User: The target is the transcriptional regulatory protein SrrA from Nocardioides, possibly a single domain of it, and the binder is a nanobody.

Target: MPTVLIVDDDDDVRMVTSLSLSRVGGWDVLEASRGREAIDLARAAQPDAILLDLMMPEMDGITAFGLLQEDAATRHIPVILLTAKSRVGATQPWDGLAVAGVLAKPFSPMQLPGDVAALLGWETT

Starting design: EVQLVESGGGLVQTGDSLRLSCAASGSTFGIRSMAWFRQAPGKQRELVARVRRDGNIGYADFAKVRFTISRDTAKQTVYLQMSSLRPEDTAVYYCAVIKDVRLYWGQGTQVTVSS

Modelled complex:
């Protein structure tokens, strides 16, 4: 059973995401509300993936991703970025980053586990 | 709320051993993992060792040979046995637990290793 770390400073979004992945997806979940907390938790728990919000106070998602990539202990963990904005044809702050994918908010709680699995190449067996 | 109480820190000399302990109390249901972190002056906090409920243990590279983590599940207590201490091990050592879905911290215990 995969473990997914959800990182979002918005309490409501974090709760909905957590329930979607745990109850609809049947996955184990961990939560962080800040980038530093997320890095510490990723080191301690070694989740199978991280859903990482871009817009957070103190440390944004791009900075948090960079720190995860610098550390050999967490570099291997696939990261999906969550963003409220995605404009076709515009340069995006994640361009050139080795993320596993990007998902737009708002998302469907019923569809989110399938979208995450597709981005990560996870299959049911 | 879960409460974490560290003990065993102090001033020691190079080559000494020290055993840190951390007892979890209060709301301890749902503890999935217990860990030690450390933070040296001017540095980022770093994982030292962790132990999961299923007994899986992990160490940072610097800790692999000289440090041993162990857990007393009945007492909800985690230990860090540190051997052959060096000045570079000087840091505040933090107990941490993963409870339910979040990470919780103790207040830390100072370990100082003199020449």
């Amino acid at each position: 059973m995969p473990t997914v770390l959800i990182v979002d400073d918005d309490d409501d979004v974090r709760m909905v995401t957590s329930l979607s992945l745990s109850r609809v997806g049947g996955w184990d979940v961990l939560e962080a509300s800040r980038g530093r907390e997320a890095i510490d938790l990723a080191r301690a728990a070694q989740p199978d993936a991280i859903l990482l919000d871009l817009m957070m106070p103190e440390m944004d998602g791009i900075t948090a991703f960079g720190l995860l990539q610098e550390d050999a202990a967490t570099r291997h963990i696939p990261v999906i970025l969550l963003t409220a904005k995605s404009r076709v044809g515009a340069t995006q702050p994640w361009d050139g980053l080795a993320v596993a994918g990007v998902l737009a908010k708002p998302f469907s709680p019923m569809q989110l586990p399938g979208d995450v699995a597709a981005l990560l190449g996870w299959e049911t067996t | 709320e879960v409460q974490l109480v560290e003990s065993g820190g102090g001033l020691v000399q190079t080559g000494d051993s020290l055993r840190l302990s951390c007892a979890a109390s209060g709301s301890t249901f749902g503890i999935r993992s217990m860990a030690w972190f450390r933070q040296a002056p001017g540095k980022q906090r770093e994982l030292v060792a962790r132990v999961r409920r299923d007994g899986n243990i992990g160490y940072a590279d610097f800790a692999k040979v000289r440090f041993t983590i162990s857990r007393d599940t009945a007492k909800q207590t985690v230990y860090l046995q540190m051997s052959s201490l060096r000045p570079e091990d000087t840091a505040v050592y933090y107990c941490a637990v993963i409870k339910d879905v979040r990470l919780y911290w103790g207040q830390g215990t100072q370990v100082t290793v003199s020449s």

How does the nanobody sit?

Expert: It lies across a target strand and the neighboring helix. All structures and outcomes here are computed, and none is measured in an experiment. Numbering is sequential along each chain, with no antibody scheme.

In the nanobody's CDR3, V101 and R102 follow target strand residues V29 to E31, with R102 also pairing with target E37, while I98 and L103 rest on the helix around target L41. Framework residues F37, Q44, R45, L47 and W105 cover that helix between target R36 and A44. CDR2's R50 and R52 hydrogen-bond to its end, and CDR1's R32 forms a salt bridge with target D28.

User: What happens in the first step, with R32L and D100Y in the nanobody?

Expert: The pair underperforms the start by a wide margin in silico. R32 had the salt bridge to target D28, while D100 only grazed target L30, and the variant has no reliable placement. Leucine cannot pair with a carboxylate, but either mutation could be responsible.

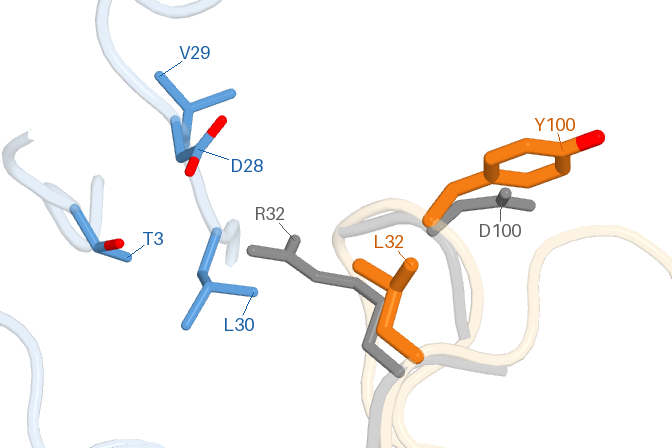
R32L and D100Y near target D28, V29 and L30, with old side chains gray, new ones orange and target residues blue. These views use one predicted model apiece and draw its polar contacts as dashes; the text counts only contacts that most of the models share.

User: And V101T, in CDR3?

Expert: It ranks about level, so the start remains the running best. Threonine, branched like valine and similar in size, keeps the packing on target V29, L30 and E31 and the backbone hydrogen bond with E31. An added hydrogen bond to E31 brings no evident gain.

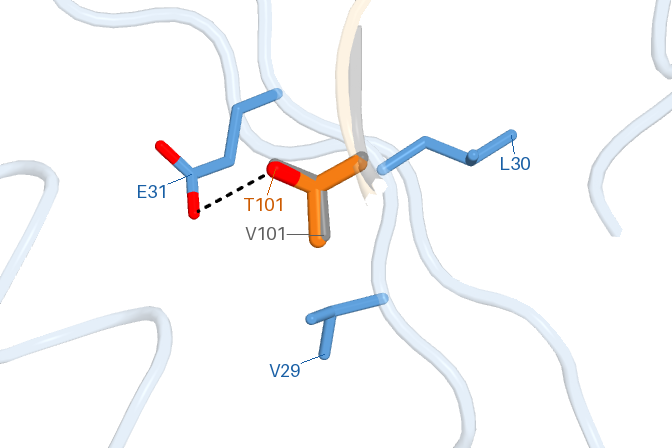
V101T beside target V29, L30 and E31.

User: What about R50F with I98V?

Expert: Together they rank lower. Phenylalanine rests on target A44 and Q46 but cannot make arginine's hydrogen bond to the A44 backbone. Where I98 packed on target L41, A44 and A45, valine makes only faint contact, and the nanobody's R32 loses its salt bridge. This step cannot separate the two mutations.

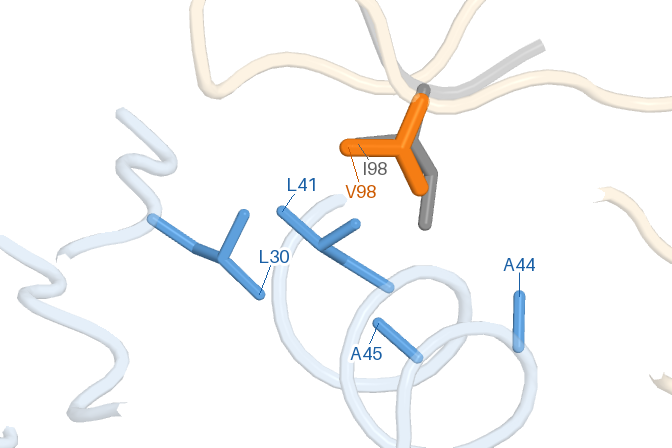
I98V among target L30, L41, A44 and A45.

User: How does R50W do by itself?

Expert: It ranks far lower. The arginine lay against target A44 and bonded to its backbone; with tryptophan, the complex has no dependable arrangement. A broad, rigid ring may fit the helix end less easily than a flexible chain.

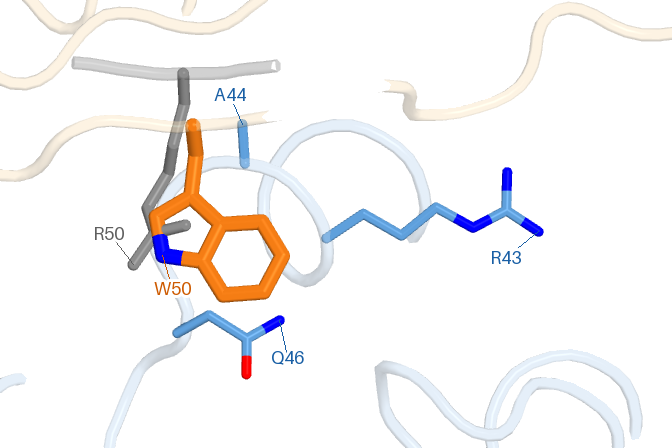
R50W near target R43, A44 and Q46.

User: What does R32K do in CDR1?

Expert: It underperforms in silico. The salt bridge with target D28 disappears, and lysine merely brushes target V29 and L30. Since the charge is unchanged, arginine's longer reach and forked tip probably matter.

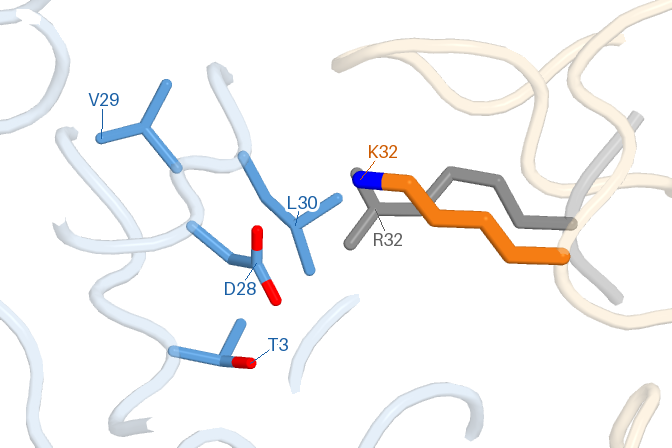
R32K near target T3, D28, V29 and L30.

User: And L103K, in CDR3?

Expert: The design ranks much lower. Leucine packed against target D40 and L41, and the lysine variant finds no convincing pose. Although D40 is acidic, the spot may need nonpolar cover for L41 more than a complementary charge.

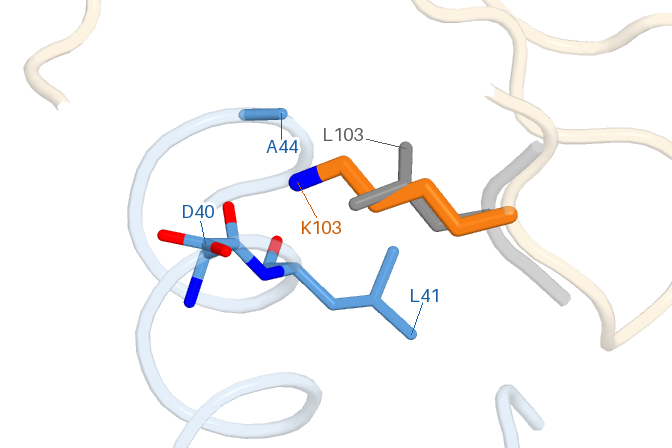
L103K, laid onto the earlier design's pose, with target D40, L41 and A44.

User: Suppose R32G and R50D come together?

Expert: They heavily underperform in silico, leaving the pose uncertain. Glycine has no side chain to pair with target D28, and aspartate cannot donate R50's hydrogen bond to target A44. Removing two positive charges beside a largely acidic surface may also hurt, though each mutation's share is unknown.

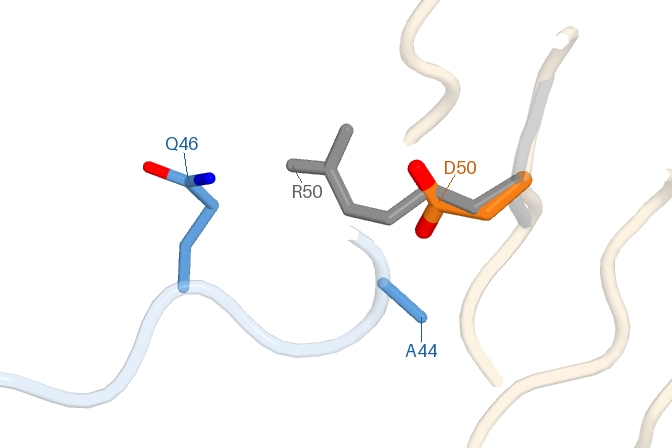
R50D, laid onto the earlier design's pose, with target A44 and Q46.

User: How does L103Q fare?

Expert: It also ranks far lower, and no credible pose replaces leucine's packing on target D40 and L41. Glutamine is neutral, so charge alone cannot explain the results here. Both replacements remove a compact, branched hydrocarbon.

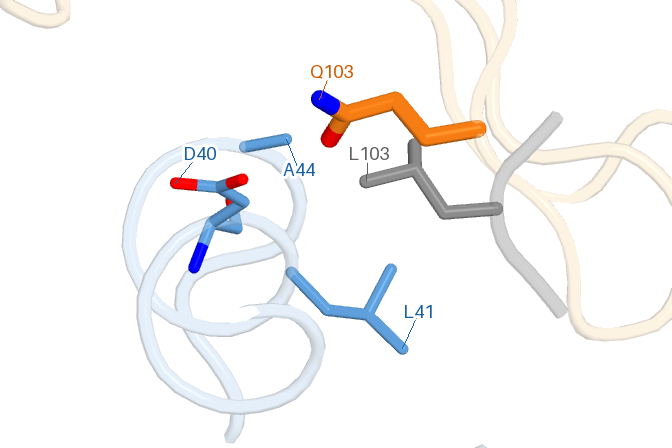
L103Q near target D40, L41 and A44.

User: What about I98V alone?

Expert: It outperforms the start in silico and becomes the running best. Valine, one carbon smaller, still packs on target L41, A44 and A45. Elsewhere on the nanobody, R32 gains packing on target L30, S33 bonds to the target's A44 backbone, and R50 reaches target Q46. R45 and R50 lose their hydrogen bonds to the target backbone, and R102 no longer sits close to the like-charged target R14.

The smaller side chain may let the nanobody settle differently. The result also points to R50F, or the combination, as the earlier pair's problem.

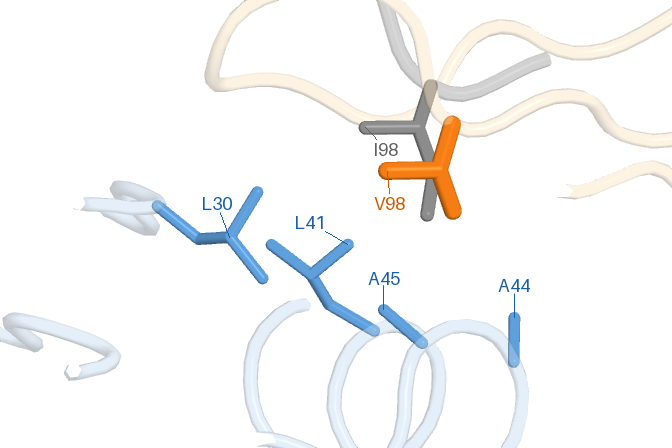
I98V with target L30, L41, A44 and A45.

User: With V98 in place, what does R32E do?

Expert: It ranks far below the running best. Arginine paired with target D28 and packed on L30, whereas the glutamate variant cannot be placed reliably. Repulsion from D28 is a likely contributor.

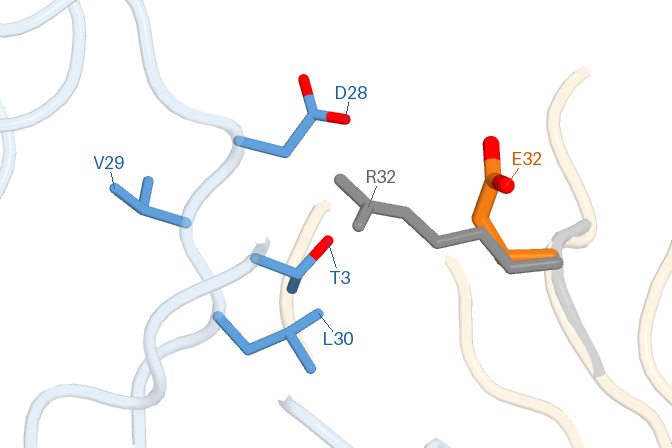
R32E near target T3, D28, V29 and L30.

User: And R50S with R52K, both in CDR2?

Expert: That combination underperforms sharply in silico. R50 packed on target A44 and Q46, but the short serine only skims A44. Position 52 has just marginal contact with the helix end, both in the running best and as lysine. Lost packing at 50 is the more visible change, though it is not isolated.

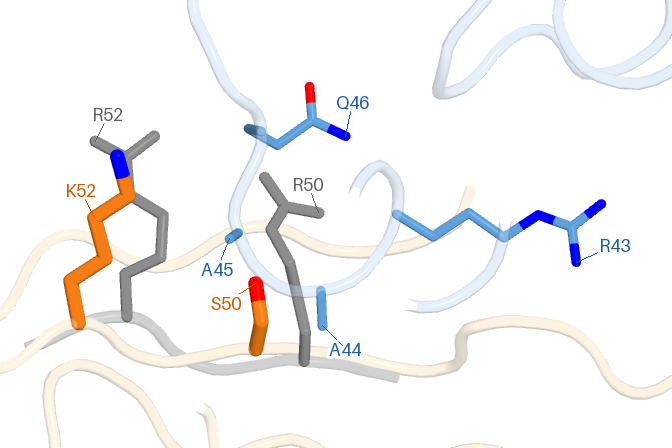
R50S and R52K near target R43, A44, A45 and Q46.

User: What comes of S33R with R50K?

Expert: A much lower rank, with no trustworthy pose. S33 had bonded to the target's A44 backbone, and R50 had rested on A44 and Q46. A long arginine at 33 might crowd the helix end, or lysine might substitute poorly at 50.

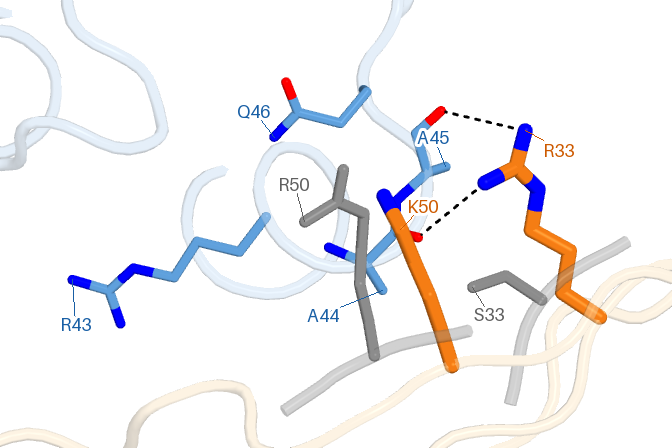
R50K and S33R near target R43, A44, A45 and Q46.

User: How about R32K with A35I?

Expert: These rank far lower too, and the placement becomes unclear. R32 held target D28 and L30, while A35 scarcely reached target A44. Lysine at 32 already underperformed on the starting design; isoleucine may add crowding, but is not examined alone.

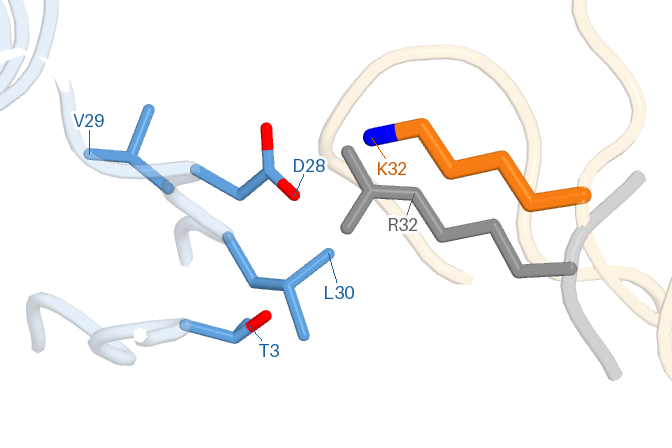
R32K with target T3, D28, V29 and L30.

User: What does V101L do?

Expert: It underperforms badly in silico. Yet leucine keeps valine's packing on target V29, L30 and E31 and the backbone bond with E31, so the contacts do not explain the drop. Possibly the position prefers smaller side chains that branch next to the backbone, a shape suited to strands.

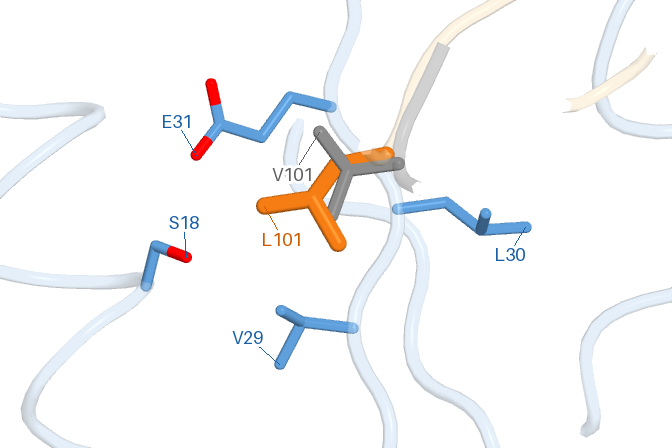
V101L with target S18, V29, L30 and E31.

User: And its neighbor, R102L?

Expert: That ranks lower. In the running best, R102 only lightly contacts target E31 and L41, while leucine packs on E31, so added contact is no guarantee of a gain. Losing a positive charge near target E31 and E37 may be the cost.

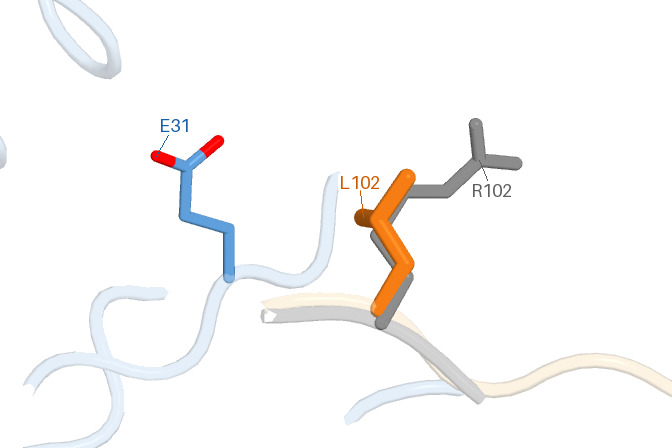
R102L beside target E31.

User: What about S33N with R50Y?

Expert: The pair underperforms in silico. Tyrosine keeps the packing on target A44 and Q46, but asparagine loses serine's bond to the A44 backbone and only grazes target A45.

Elsewhere, the nanobody's A35 gains packing on target A44, and its R102 bonds to the target's E31 backbone while nearing target R14. Its R32 stops packing on target L30, and V98 on target L41 and A45. That loosening may explain the result, without singling out either mutation.

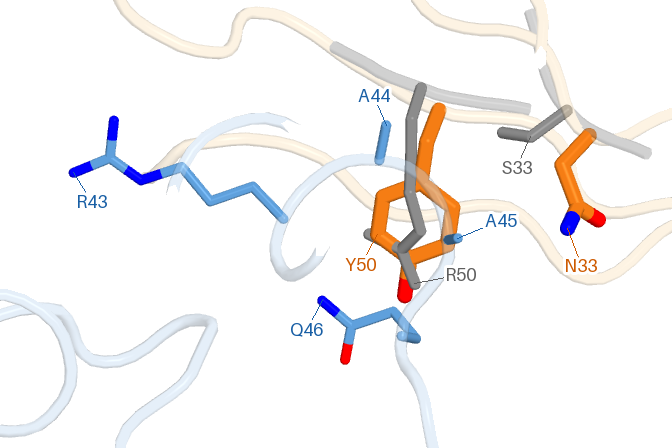
R50Y and S33N near target R43, A44, A45 and Q46.

User: How does L103F do?

Expert: It ranks far lower, with no well-defined pose in place of leucine's packing on target D40 and L41. Phenylalanine is nonpolar, so that property is insufficient. Taken with lysine and glutamine, it suggests that leucine's size and shape matter.

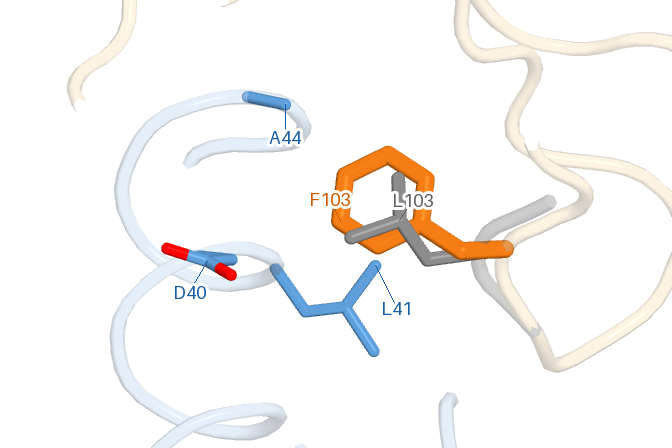
L103F near target D40, L41 and A44.

User: And V101T, now alongside V98?

Expert: Here it outperforms the running best in silico and is carried forward. Threonine retains valine's packing on target V29, L30 and E31 and the backbone bond with E31, so no new contact accounts for the gain. The same mutation was neutral alongside I98, suggesting that its effect depends on the surrounding fit.

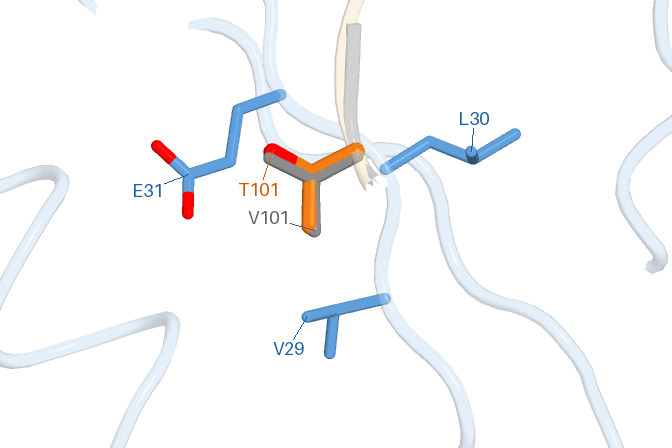
V101T against target V29, L30 and E31.

User: What happens with F29S and S33A in CDR1?

Expert: The design ranks higher, and both mutations are kept. Position 29 has no lasting target contact before or after. Alanine at 33 gives up the hydrogen bond to the target's A44 backbone and only brushes that residue, so the bond appears dispensable. The contacts do not explain the gain, and neither mutation can take sole credit.

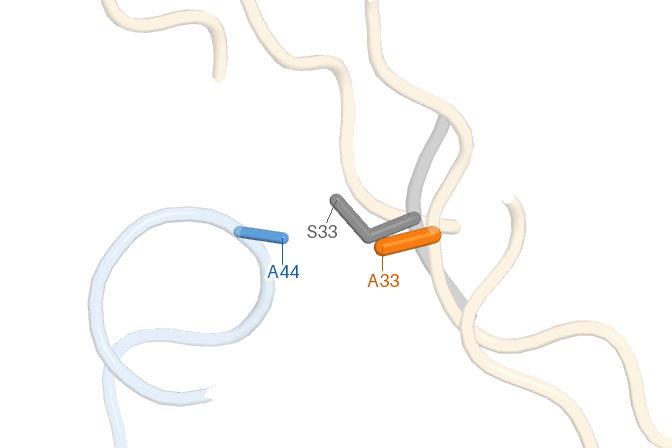
S33A beside target A44.

User: Which design is best overall?

Expert: The one carrying F29S, S33A, I98V and V101T. It ranks far higher than the start, and its interface is predicted with confidence.

Final design: EVQLVESGGGLVQTGDSLRLSCAASGSTSGIRAMAWFRQAPGKQRELVARVRRDGNIGYADFAKVRFTISRDTAKQTVYLQMSSLRPEDTAVYYCAVVKDTRLYWGQGTQVTVSS

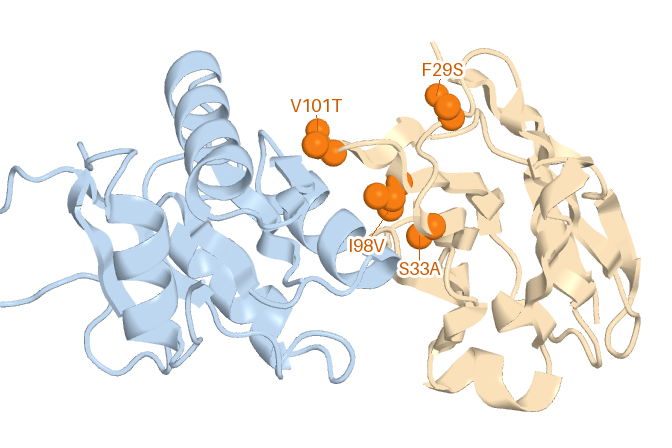
The whole final complex, with the target pale blue, the nanobody pale orange and side chains that differ from the start as orange spheres.

User: So what does this target want from a binder?

Expert: Along the target strand, the predictions favor arginine at nanobody position 32, which in the final design pairs with target D28, bonds to the V29 backbone and packs on L30. They favor a small, branched residue at 101, here threonine, with its backbone bonded to target E31. Arginine is preferred to leucine at 102, where it ends up pairing with target E37 despite the nearby R14.

On the target helix, they favor valine at 98 against L41 and A45, leucine at 103 against D40 and L41, and arginine at 50 against A44 and Q46. The nanobody's F37, Q44, R45, L47 and W105 also carry this face, though no step varies them. Alanine at 33 and serine at 29 are supported only as a pair.

The predictions argue against lysine or glutamate at 32, tryptophan at 50, leucine at 101, and lysine, glutamine or phenylalanine at 103. Every other replacement at 32 or 50 also ranks lower, though only in combinations. Overall, they favor keeping the arginines at 32, 50 and 102 and the leucine at 103, with compact side chains at 98 and 101.